# Fitting an antibody to a plasmid stabilization protein

How does an antibody hold a surface where greasy side chains lie right beside charged ones? It has to cover the former without stripping water from the latter and leaving them unpaired. That was the problem posed by this largely helical site on a plasmid stabilization system protein from Alphaproteobacteria.

The target sequence: MTYRIIFSPEAEEDLIGIYRFVSQRSGRDLALGYVQRIEAYCRGFATFPKRGTCRDDLAPNTRLVGFERRVMIAFHIDGDLVVFDRILYGGRSLDRLSDDED

The starting antibody Fv: VH: QVQLVQSGAEVKKPGASVKVSCKASGYTFTSYNINWVRQAPRQGLEWMGMINPGDGKTRYAQKFKDRVTMTRDTSTSTVYMELSSLRSEDTAVYYCARLGPPGLIGGIDYWGQGTLVTVSS VL: DIVMTQTPLSLSVTPGQPASISCRSSESVNLLGLVDYLYWYLHKPGQPPQLLIYLASNRFSGVPDRFSGSGSGTDFTLKISRVEAEDVGVYYCMQGLFEPLTFGGGTKVEIK

Nothing was tested at the bench; every structure and every effect on binding was a model's prediction. Numbering is sequential along each chain. Antibody residues carry VH or VL, and all others belong to the target. Each design was compared with its parent, the best design up to that point.

## 1. VH N33W

We begin in CDR-H1, where tryptophan replaced VH N33, which only grazed Q24. The substitution was predicted to be neutral and was not kept. The tryptophan hydrogen-bonded to the Q24 backbone and lay against S26 and G27, while VH R59 left those two to pair with D29. Gains and losses across the interface probably cancelled.

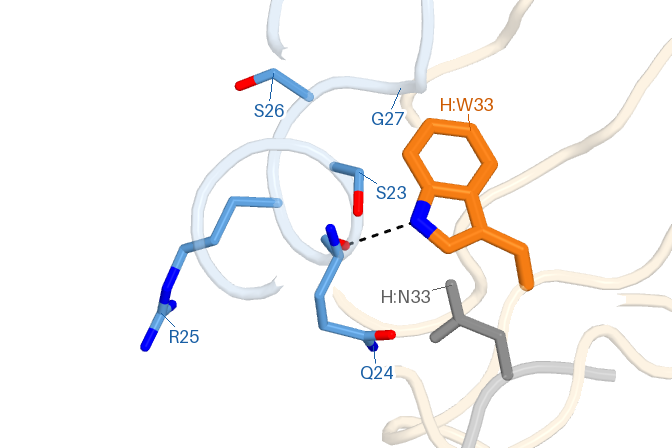
VH N33W near target Q24, S26 and G27, with the old side chain gray, the new one orange and target residues blue. The close-ups each come from a single predicted structure, whose polar contacts are dashed; the discussion ignores those that don't recur across predictions.

## 2. VH G103W and VL L55E

VH G103, which brushed R20 from CDR-H3, became tryptophan, and VL L55, without a steady contact in CDR-L2, became glutamate. The pair ranked lower than the parent. No reliable pose emerged, so neither substitution could be singled out.

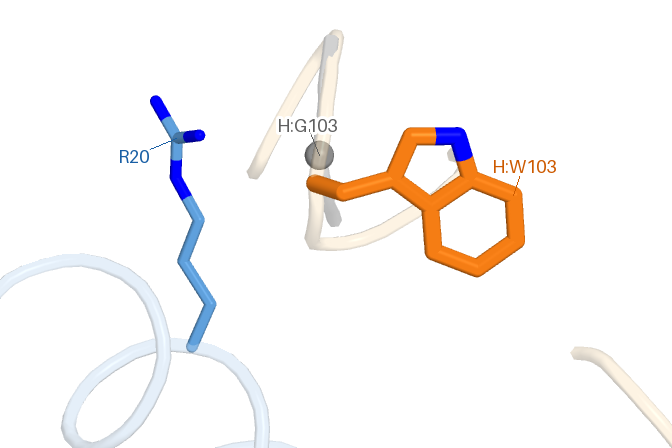
VH G103W beside target R20.

## 3. VL L31D

In CDR-L1, VL L31 rested against I16 and Y19. Changing it to aspartate was predicted to be severely deleterious. The complex could not be modelled with confidence, but a short, charged side chain is presumably a poor match for that hydrophobic patch.

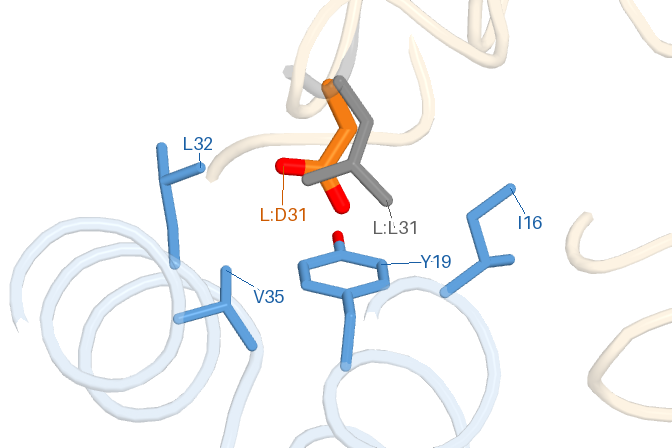
VL L31D laid onto the parent's pose, near target I16 and Y19.

## 4. VH R59S

VH R59 reached from CDR-H2 to S26 and G27. With serine there, the design scored far below the parent. Its pose was uncertain; serine may simply have been too short to span the gap.

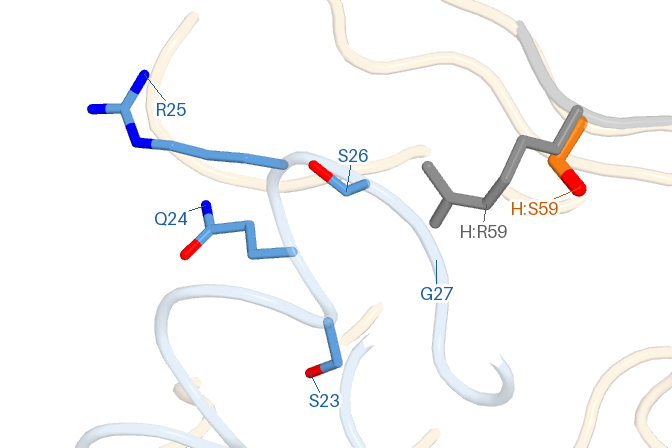
VH R59S laid onto the parent's pose, near target S26 and G27.

## 5. VL E99Q

Glutamine replaced VL E99 of CDR-L3, which lay against R28 and made a backbone hydrogen bond with D29. This design ranked far lower. It gave no dependable structure, but glutamine keeps glutamate's size and drops its charge, suggesting that the negative charge near R28 mattered.

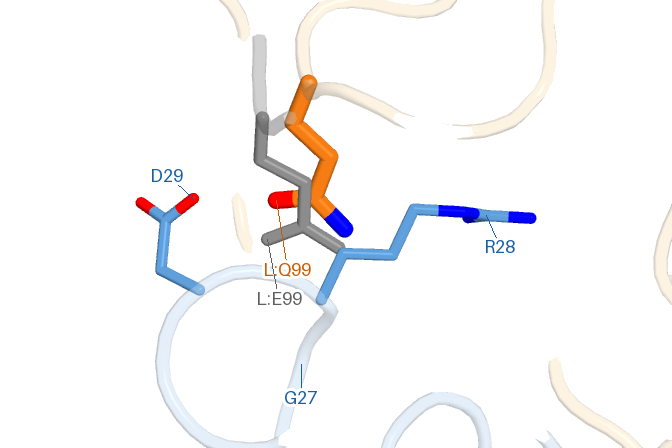
VL E99Q with target G27, R28 and D29.

## 6. VL E99D

Now take the same glutamate, beside R28 and D29, and shorten it to aspartate. The design scored above the parent and took its place. VL D99 formed a salt bridge with R28 and a hydrogen bond to its backbone. Elsewhere, VL V35 met I16, while VH S31 and VH G106 lost backbone hydrogen bonds. The shorter acid apparently placed its charge better.

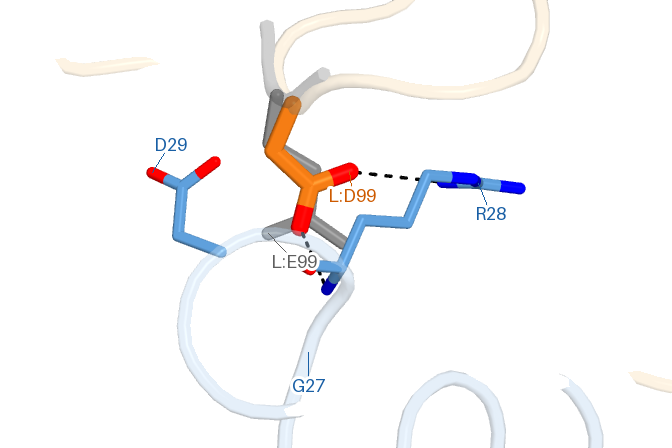
VL E99D with target G27, R28 and D29.

## 7. VH L104E and VL L55E

In this parent, VH L104 and VL L55 both skimmed R20, and both were changed to glutamate. Together they were predicted to be harmless, but no better, so the parent stayed. VL E55 made a salt bridge with R20, while VH E104 remained marginal. The new ion pair may only have repaid the cost of shedding water.

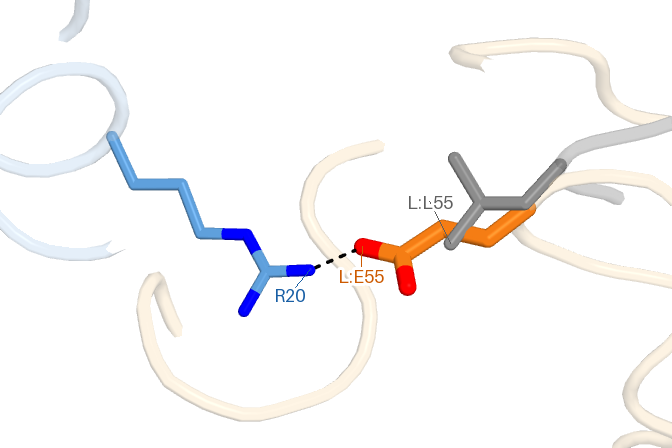
VL L55E beside target R20.

## 8. VL L32K

VL L32 of CDR-L1 nestled among target L15, V35, Q36 and E39. The lysine variant was predicted to bind much more weakly. Lysine formed salt bridges with E12 and E39 and touched I16, but gave up L15, V35 and Q36. The added ion pairs seemingly could not make up for leucine's packing.

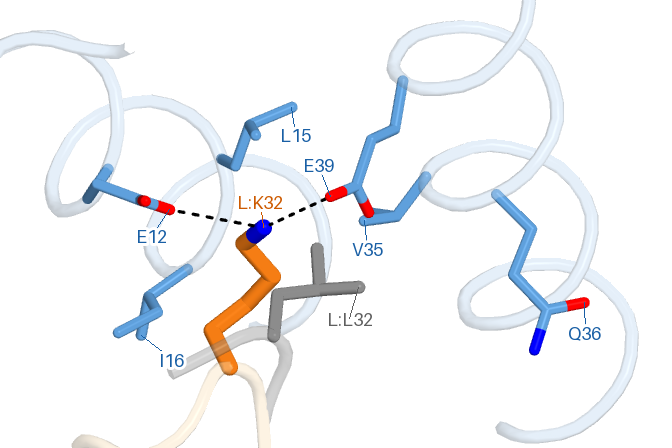
VL L32K among target E12, L15, I16, V35, Q36 and E39.

## 9. VH R59G and VH L99Y

Glycine replaced VH R59, which now touched G27 and sat near the like charge of R28, and tyrosine replaced VH L99, at the fringe of R28. The combination was predicted to be harmful. The glycine held no steady contact, the tyrosine only grazed Q24 and R28, and VL D99 came close to the similarly negative D29. Losing the arginine's reach would fit design 4, although the tyrosine may have contributed.

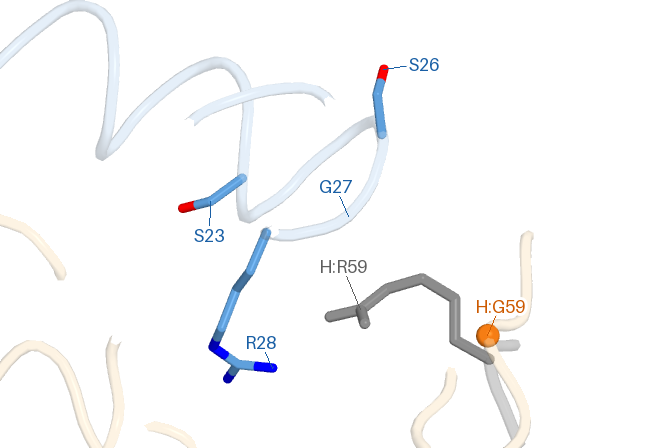
VH R59G near target S26, G27 and R28.

## 10. VL L31I

Here VL L31, against I16 and Y19, became its isomer, isoleucine. The result ranked far below the parent, with no trustworthy pose. Since both residues are hydrophobic, this patch probably selects for shape too, and isoleucine branches closer to the backbone.

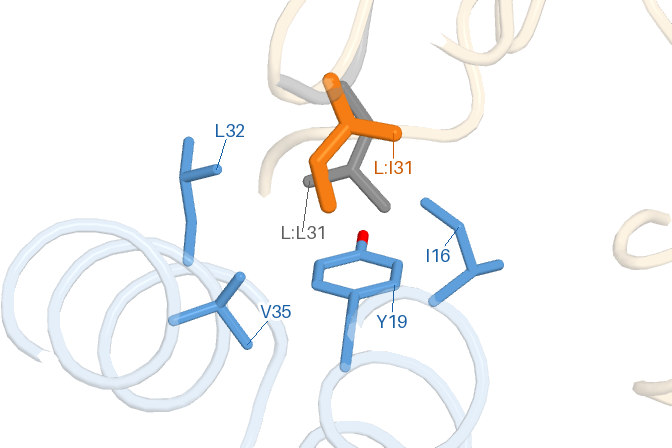
VL L31I near target I16 and Y19.

## 11. VH L104Q and VL L32F

VH L104, at the edge of R20, became glutamine, while VL L32, against target L15, V35, Q36 and E39, became phenylalanine. The pair was predicted to be strongly deleterious, and the antibody could not be placed reliably. The ring may have been too bulky for leucine's niche, though its effect was not isolated.

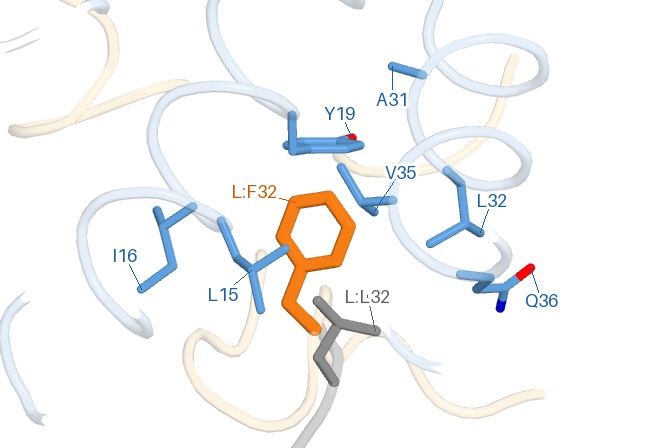
VL L32F laid onto the parent's pose, near target L15, V35 and Q36.

## 12. VL F98K

VL F98 in CDR-L3 leaned on target L32. Lysine there was predicted to be beneficial and was carried forward. It kept the same contact, while backbone hydrogen bonding to R20 shifted from VH P102 to VH G100 and VH P101. These contacts do not clearly explain the gain; perhaps a positive charge suited the neighborhood of D29.

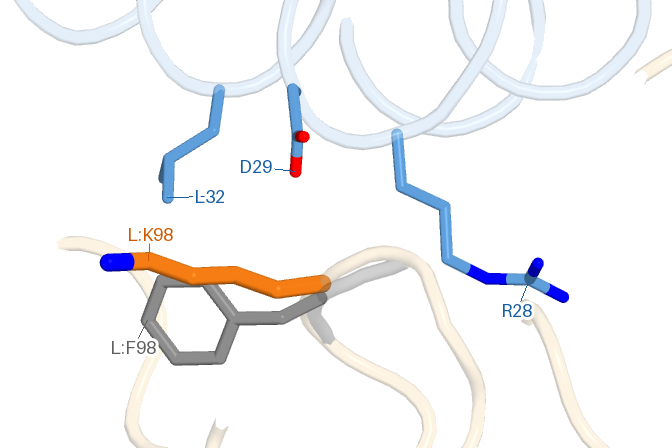
VL F98K with target R28, D29 and L32.

## 13. VL L32T

Threonine was next at VL L32, whose neighbors were still target L15, V35, Q36 and E39. It scored far below the new parent. Only the Q36 contact survived, although VL L31 picked up V35 and VL L34 picked up L15. The smaller, more polar residue likely left the niche underfilled.

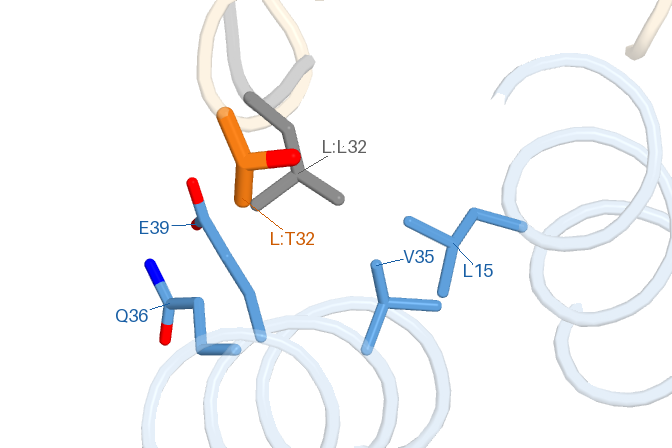
VL L32T among target L15, V35, Q36 and E39.

## 14. VL D99I

Isoleucine replaced VL D99, which held R28 by a salt bridge, a hydrogen bond and packing. Predicted binding was far weaker, and the pose was unresolved. As with glutamine, the likely cause was the loss of an acid to pair with R28.

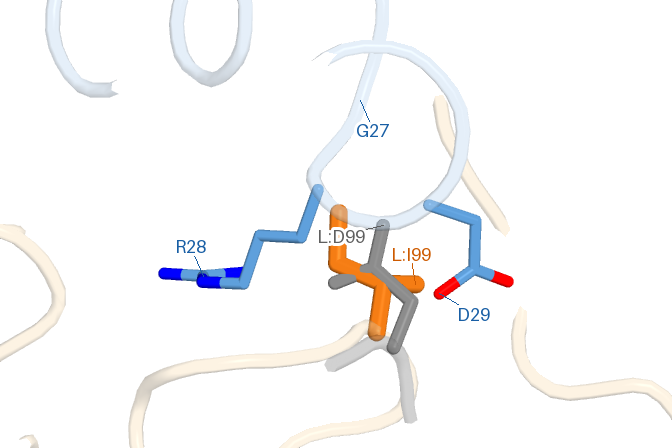
VL D99I laid onto the parent's pose, near target G27, R28 and D29.

## 15. VH G103S and VH G106D

Two CDR-H3 glycines changed together: VH G103, now without a steady contact, to serine, and VH G106, which brushed R28, to aspartate. This design ranked higher and became the parent. VH D106 lay against R20 and formed a salt bridge with it, while VH S103 only grazed it. R20 also gained a hydrogen bond from VL Y37, and its backbone partner switched back to VH P102, though VL D99 lost its bond to the R28 backbone. Better pairing of R20 is a plausible reason, but neither substitution was tried alone.

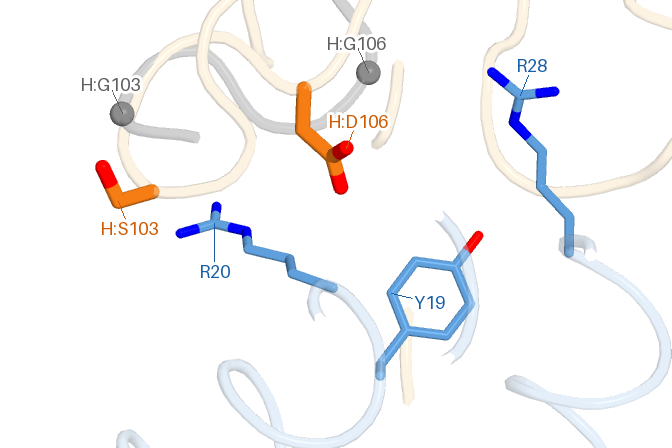
VH G106D and VH G103S with target Y19, R20 and R28.

## 16. VH K57N

VH K57 in CDR-H2 had no lasting contact with the target. Asparagine there scored about level with the parent and was not adopted. It just reached R25, so the position was probably too peripheral to matter much.

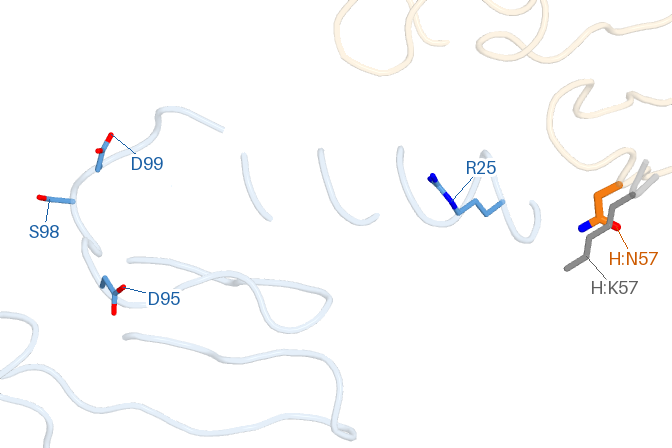
VH K57N near target R25.

## What this target wants

The best overall was design 15, which carried VL E99D, VL F98K, VH G103S and VH G106D. It ranked far higher than the start, and its interface was predicted with confidence.

Its sequence: VH: QVQLVQSGAEVKKPGASVKVSCKASGYTFTSYNINWVRQAPRQGLEWMGMINPGDGKTRYAQKFKDRVTMTRDTSTSTVYMELSSLRSEDTAVYYCARLGPPSLIDGIDYWGQGTLVTVSS VL: DIVMTQTPLSLSVTPGQPASISCRSSESVNLLGLVDYLYWYLHKPGQPPQLLIYLASNRFSGVPDRFSGSGSGTDFTLKISRVEAEDVGVYYCMQGLKDPLTFGGGTKVEIK

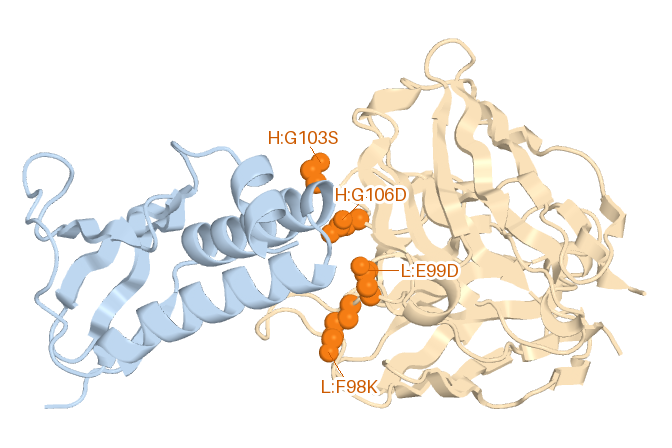
The final complex, with the target pale blue, the antibody pale orange and side chains that differ from the start as orange spheres.

So, back to our mixed surface. On the greasy part, the predictions favored leucine at VL 31, against I16 and Y19, and at VL 32, against L15, V35, Q36 and E39. VL L34, VL V35, VL Y37 and VL L97 extended that packing, though they were never varied.

For the target's arginines, the predictions favored well-placed acids: aspartate over glutamate at VL 99 for R28, and aspartate at VH 106, introduced with VH S103, for R20. They also preferred a long arginine at VH 59, reaching G27, and lysine over phenylalanine at VL 98, beside target L32.

They argued against altering the charge, size or branching of the two key leucines, shortening VH R59, or removing the acid at VL 99. An extra salt bridge was no guarantee of tighter predicted binding, least of all when it came at the expense of hydrophobic fit.